Interviewer: An exposed tyrosine sits on a target helix with an arginine right beside it. The protein is the mercuric resistance operon regulatory protein from Gammaproteobacteria, and its partner is a 67-residue minibinder.

The target sequence is: MHYTISEAGRRAGCPAVTIRYYERIGLLPQPARGTNGYRYYTGADVERLAFVVRARELGFGLSDIGELLALAAHHDQPCQAVDEKIAGQLAAVRERIEQLTALQARLERLQAACNGRHPIDQCGILAALSPEATTAGQ

The starting binder is: GFEEARRALDEAERRGDRESFEAFERAMQEVEEEADRRGGPDASDEVVDSEEFADLMKYKLELPQRQ

This is the structural model for those sequences.
């Protein structure tokens, strides 16, 4: 079974323009052409594309994804290289969680300070968010 | 059509915002679907091969996930 670029894109959750870009930059191989000249994609091509889509959702950059694809293609390579990529991404996720947790705590403090029961011109939250906060005070 | 996708690409390059890029993506999806039904196999090649397209996709791929 083979698919057009639109069908492959729908199955993998990837816009056709993005598939074409990945092919242009060499992240994905150039597709085969049918006798009618159309690009066609096999089930293996769709699986590879879905792999790229999922890796992007996990926050991997395109260079890392290319390395992951190369590792997956060589079944005899040790898993240590993949483990290192995953560990790096996990560390980045943990750092982002810490940043978001700190942001949550700051927003909770602002919310508690105002609680929404004042006229808008007395709201410290809006004053703190204003680009002119240092001139307007709190 | 192809001209619509080209205009959408030009507008996305000019504005550089998510909304205009999403409009380009929709226009390109329509071109590829028409190619599946009506057009030739290379219908989007002029647009995809342009430097404008490459610049926009590079810009898009530097955005946070969540499109």
């Amino acid at each position: 079974m083979h698919y057009t670029i639109s069908e492959a894109g729908r199955r993998a959750g990837c816009p056709a323009v993005t598939i074409r870009y990945y092919e242009r930059i060499g992240l994905l191989p150039q597709p085969a052409r049918g006798t009618n000249g159309y690009r066609y994609y096999t089930g293996a091509d769709v699986e590879r594309l879905a792999f790229v889509v999922r890796a992007r959702e996990l926050g991997f950059g395109l260079s890392d994804i290319g390395e992951l694809l190369a590792l997956a293609a060589h079944h005899d390579q040790p898993c240590q290289a993949v483990d290192e990529k995953i560990a790096g991404q996990l560390a980045a996720v943990r750092e982002r969680i810490e940043q978001l947790t700190a942001l949550q705590a700051r927003l909770e403090r602002l919310q508690a300070a105002c609680n929404g029961r004042h006229p808008i011109d007395q709201c410290g939250i809006l004053a703190a968010l204003s680009p002119e906060a240092t001139t307007a005070g709190q | 059509g192809f001209e619509e996708a080209r205009r959408a690409l030009d507008e996305a390059e000019r504005r550089g915002d998510r909304e205009s890029f999403e409009a380009f993506e929709r226009a390109m999806q329509e071109v590829e679907e028409e190619a599946d039904r009506r057009g030739g196999p290379d219908a989007s090649d002029e647009v995809v091969d342009s430097e404008e397209f490459a610049d926009l996709m590079k810009y898009k791929l530097e955005l946070p996930q969540r499109q």

How do they meet?

Designer: The structures are models, and every verdict on whether a mutation strengthens, weakens or maintains binding is calculated, not measured. The tyrosine is Y21. Together with V17 and T18 it offers a surface for the binder's F24, M28, F53, M57 and L61. Nearby, target arginines R20, R24, R33 and R39 meet the binder's acidic third helix and the loop after it. Each mutant is compared with the best design so far, the template.

Interviewer: What does F53D do to the binder?

Designer: The predicted effect is negative. F53, in helix 4, lies against the target's V17 and Y21, and the mutant cannot be placed reliably. Aspartate probably fails to replace that nonpolar cover and is costly to bury.

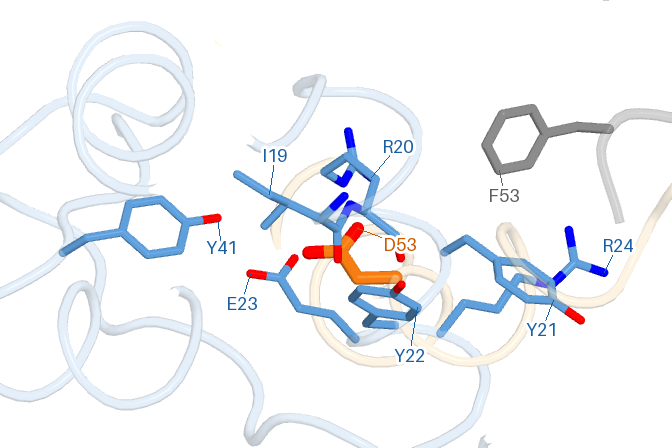
F53D on the template's pose near target R20, Y21 and R24, with the old side chain gray, the new one orange and target residues blue. In every panel, a dashed line is a polar contact in that particular model; the text counts only contacts that most of the models share.

Interviewer: And E25R, in helix 2?

Designer: The calculation disfavors it. E25 only grazes the target's P15, V17 and T18, yet with arginine the binding mode becomes uncertain. Such light contacts explain little, though added positive charge may suit this arginine-rich site poorly.

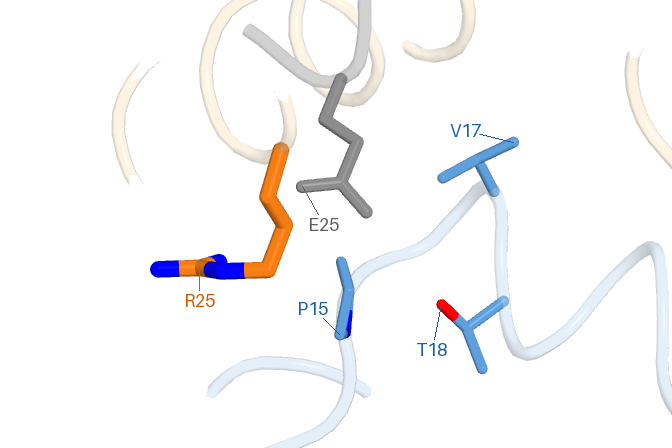
E25R beside target P15, V17 and T18.

Interviewer: What about the same swap further along, E32R?

Designer: That is a predicted loss too. E32 rests against the target's I5 and A16, and the mutant has no dependable pose. Arginine would bring a long, positive side chain close to target R20, which may be the difficulty.

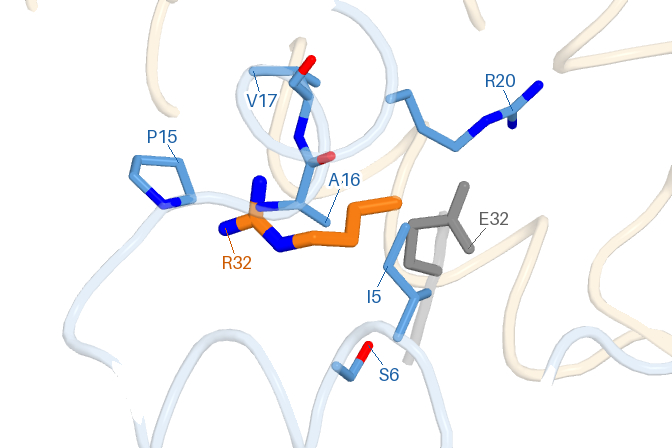
E32R laid onto the template's pose, near target I5, A16 and R20.

Interviewer: How does E32Y+G39I+F53A fare?

Designer: It is predicted to bind more weakly, and its placement is unclear. A bulky ring replaces E32 by target I5 and A16. Isoleucine restricts the backbone at position 39, which hydrogen-bonds to target Y38, and alanine removes the ring covering V17 and Y21. Any of these could be responsible.

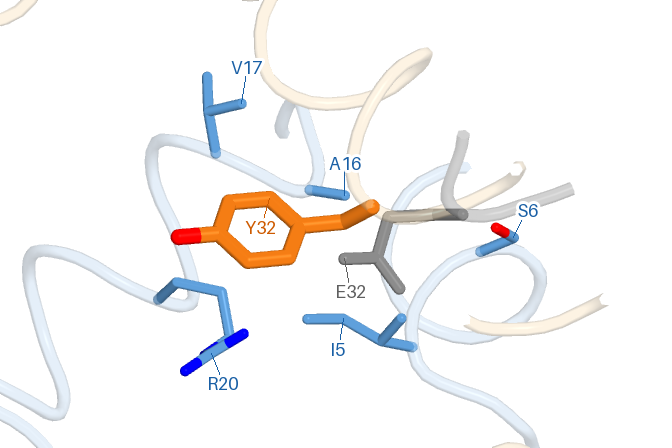
E32Y from the triple mutant, laid onto the template's pose near target I5, A16 and R20.

Interviewer: What happens with V31L?

Designer: It brings a large predicted gain and becomes the template. Neither valine nor leucine at this helix 2 position keeps contact with the target, but neighboring E32 acquires a salt bridge to target R39. Leucine generally suits helices better than valine, so I suspect an indirect effect on the helix's stability or seating.

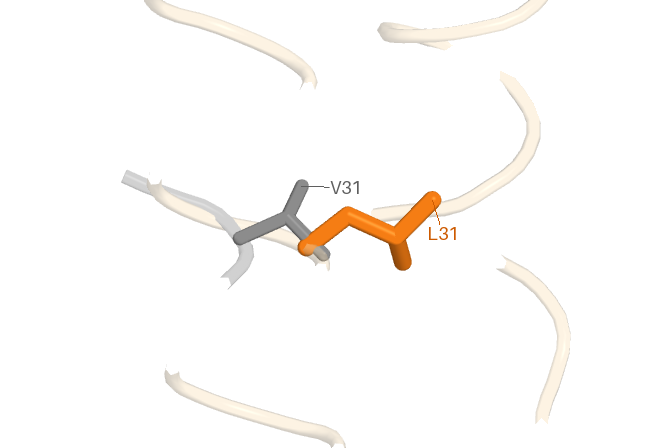
V31L, with no target residue close enough to be drawn.

Interviewer: Then P64L on that template?

Designer: The predicted effect is strongly negative. P64, in helix 4 near the binder's C-terminus, has no lasting target contact, yet the mutant loses a well-defined pose. The contacts don't account for it.

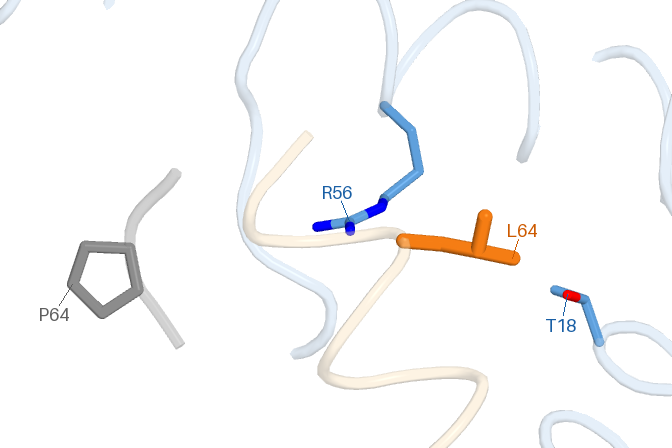
P64L laid onto the template's pose, near target T18 and R56.

Interviewer: What comes of F24Y?

Designer: A large predicted loss. F24 in helix 2 leans on target V17, and the tyrosine version cannot be positioned with confidence. The only addition is a hydroxyl, which may be crowded or lack a hydrogen-bond partner in those nonpolar surroundings.

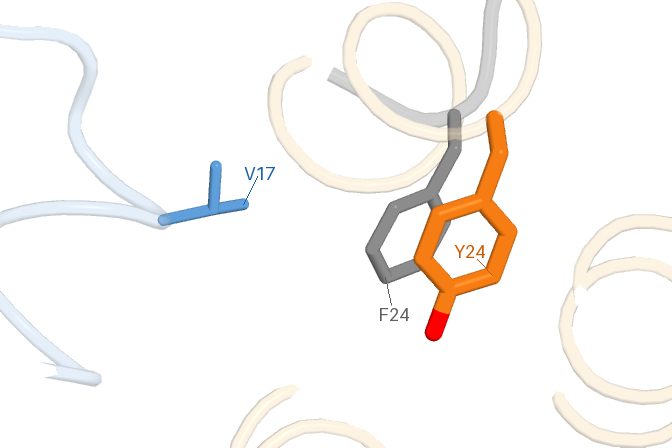
F24Y next to target V17.

Interviewer: How about D36R?

Designer: It is strongly disfavored by the calculation. In the template, D36 on helix 2 touches target T4 and forms a salt bridge with R39, whereas arginine holds no contact. The binder shifts, losing the bridge from E32 to R39 and the hydrogen bond from Q29 to target S6. New contacts from Q29, A54 and M57 to the target's V17, R24 and T18, respectively, apparently don't compensate.

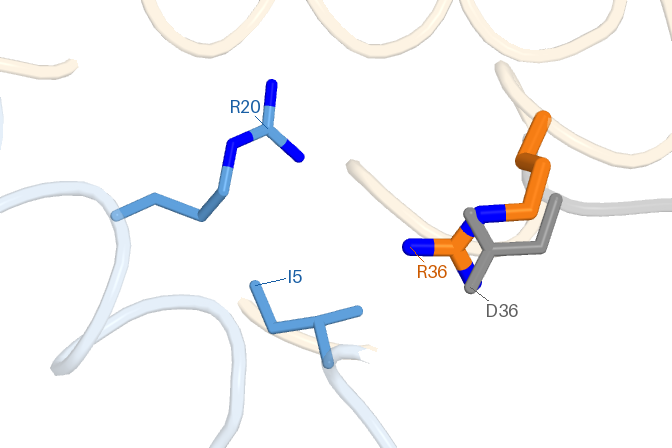
D36R near target I5 and R20, with the old binder laid onto the new pose.

Interviewer: And E32L+D36R+D49E?

Designer: This mutant is predicted to bind more tightly, and all three mutations enter the template. L32 gives up glutamate's salt bridges to target R20 and R39 and just brushes V17 and R20. R36 sits near R20 despite their like charges, while E49 keeps the backbone hydrogen bond to R24. The pose moves, bringing binder M57 against T18 and dropping the binder's E25, Q29 and E62 contacts with V17, S6 and Y21. Since D36R alone is a large predicted loss, its effect seems to depend on its companions, perhaps through a different seating of helix 2.

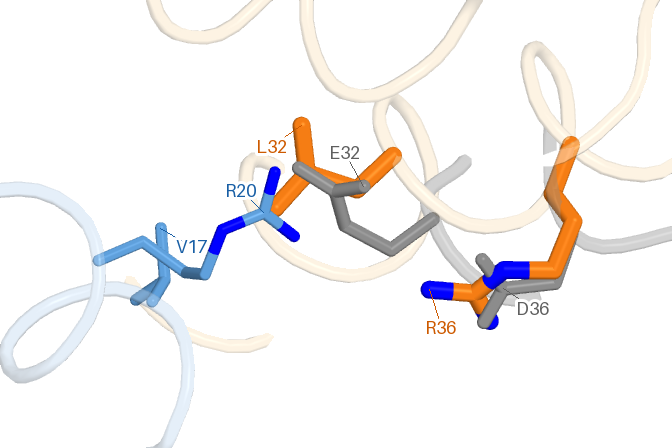
D36R and E32L near target V17 and R20, with the old binder laid onto the new pose.

Interviewer: Where does E25N+V48S+S50V land?

Designer: Far below the template in predicted binding, with no trustworthy pose. In the template, E25 touches target P15, V48 lies along R20 and R24, and the backbones of V48 and S50 hydrogen-bond to R24. Serine loses nonpolar surface, and a branched valine might distort the loop at 50, but the three effects can't be separated.

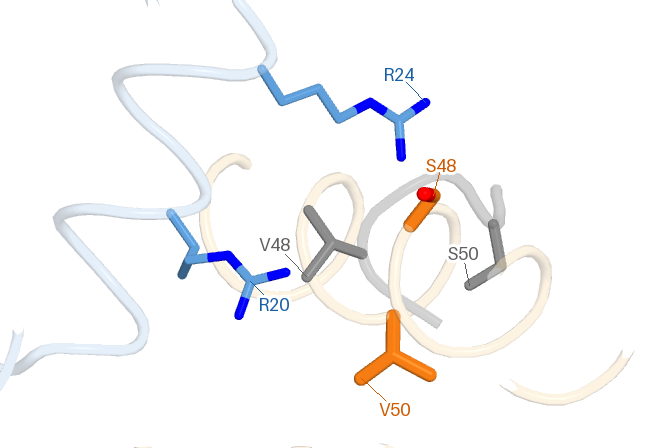
V48S and S50V laid onto the template's pose, by target R20 and R24.

Interviewer: What does K60Y change?

Designer: Predicted binding stays about level, so the template stands. Neither lysine nor tyrosine at this helix 4 position engages the target consistently.

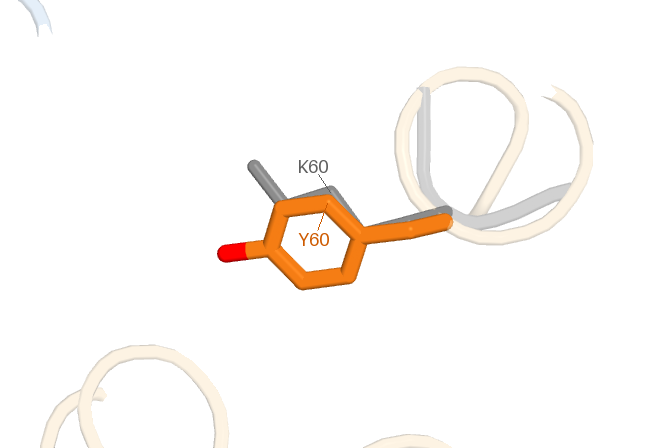
K60Y, with no target residue near enough to be shown.

Interviewer: And within R37E+Y59R+K60Y?

Designer: The predicted effect is again neutral, and the template is kept. None of these positions holds on to the target before or after. Binder L61 picks up a contact with T18, without apparent benefit.

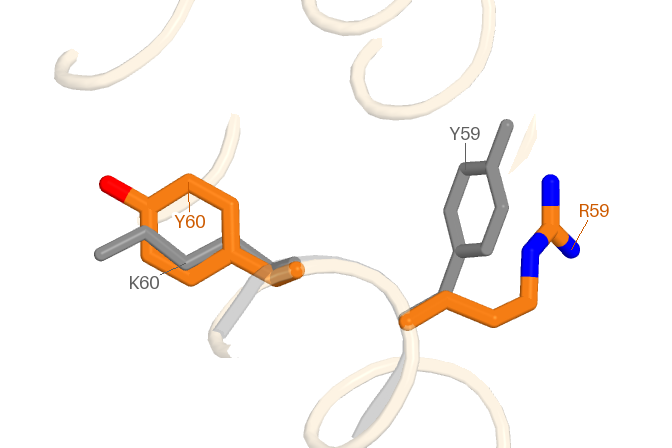
K60Y and Y59R, with no target residue within drawing range.

Interviewer: What about Y59R+K60Y+P64L?

Designer: The calculation favors it, and it becomes the template. R59 stays clear of the target, Y60 skims P15 and T18, and L64 lightly meets R56. Binder Q65 now hydrogen-bonds to target R56, including its backbone. Replacing proline may let the end of helix 4 reach that arginine, but only in this setting, since P64L alone is strongly disfavored on an earlier template. The credit belongs to the combination.

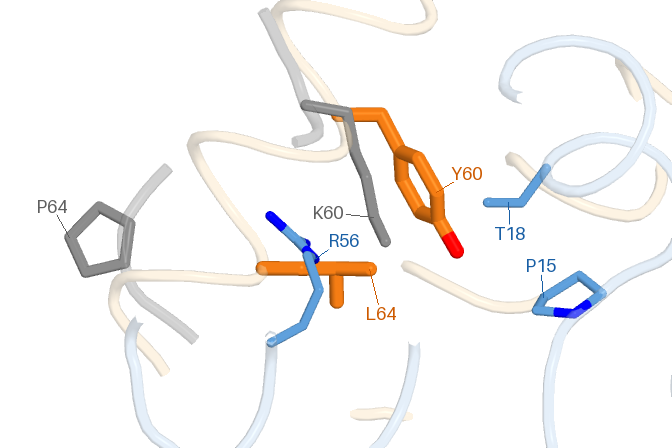
K60Y and P64L near target P15, T18 and R56.

Interviewer: How does L32V+M57F+L61R compare?

Designer: It is predicted to bind much more weakly, and no reliable pose emerges. L32 has only glancing contacts, but M57 spans the target's V17, T18 and Y21, and L61 lies against Y21 and R56, with a backbone hydrogen bond to R56. A rigid ring may not fit where methionine bends, and R61 would put like charge beside R56. Those are suspects, as none is tested alone.

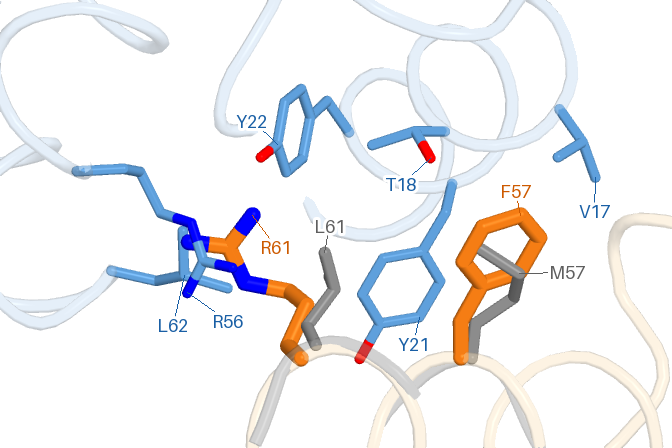
L61R and M57F laid onto the template's pose, among target V17, T18, Y21 and R56.

Interviewer: And E25D+D45N+L64M?

Designer: That gives a large predicted loss. D25 still touches target P15, and M64 brushes R56 as leucine does. The visible difference is in helix 3, where D45 forms salt bridges with R20, R33 and R39, while N45 only hydrogen-bonds to R20 and R39. Losing that charge is the likeliest cause, though the other mutations may contribute.

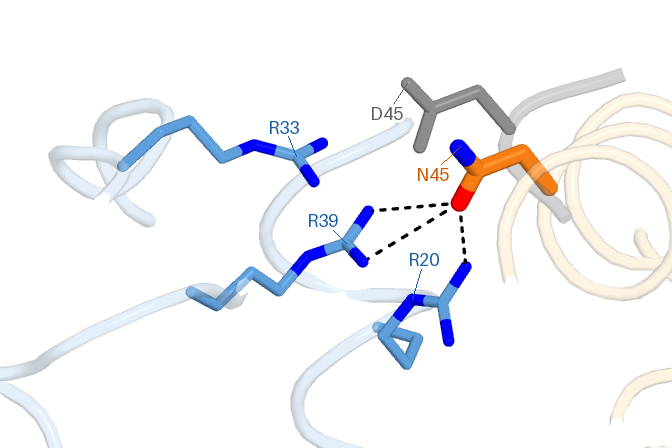
D45N among target R20, R33 and R39.

Interviewer: What is the outcome for R36E+V48A+S50T?

Designer: The calculation sees little difference, so the template remains. E36 touches target Y38 just as arginine does. A48 loses valine's side-chain contacts with R20 and R24, but both A48 and T50 keep their backbone hydrogen bonds to R24. New contacts from binder L32 and S44 to R20, and from P41 to Y38, may offset the lost packing.

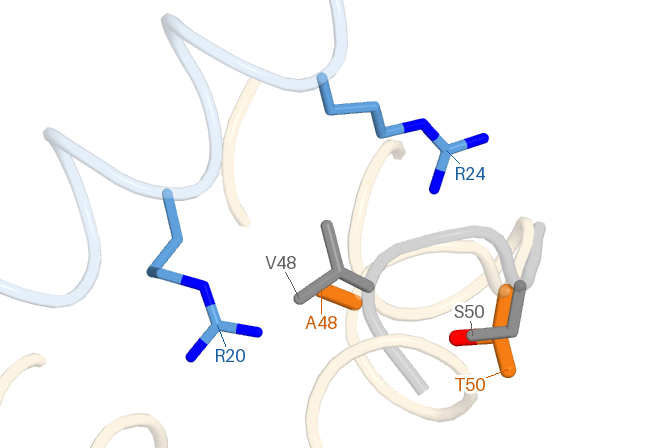
V48A and S50T beside target R20 and R24.

Interviewer: Which design is best overall?

Designer: The one carrying V31L+E32L+D36R+D49E+Y59R+K60Y+P64L. It is predicted to bind far more tightly than the start, with a confidently modelled interface.

Its sequence is: GFEEARRALDEAERRGDRESFEAFERAMQELLEEARRRGGPDASDEVVESEEFADLMKRYLELLQRQ

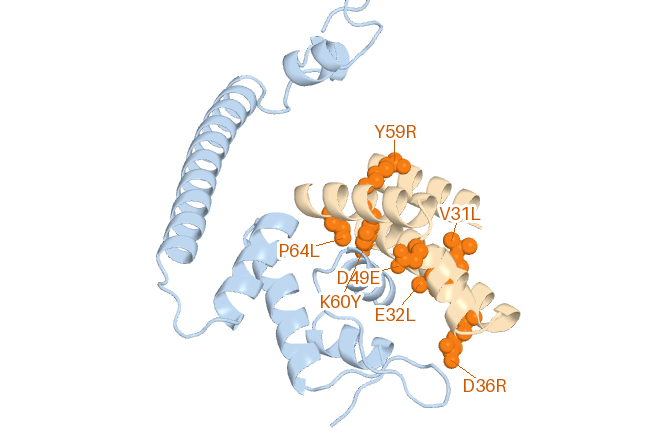
The final complex, with the target pale blue, the binder pale orange and side chains that differ from the start as orange spheres.

Interviewer: So what does this target want from a binder?

Designer: The predictions favor nonpolar side chains over the target's V17, T18 and Y21, supplied by M28, F53, M57 and L61. They favor a carboxylate at binder position 45 among R20, R33 and R39, a backbone at 48 to 50 that can hydrogen-bond to R24, and a polar partner for R56, here Q65. Leucine at 31 is favored without touching the target.

On the templates tested, they disfavor aspartate at 53, tyrosine at 24 and arginine at 25 or 32. Combinations that neutralize D45, or put a ring at 57 and a positive charge at 61, also fare badly. Positions 36 and 64 depend on context, so changes there are best judged together with their neighbors.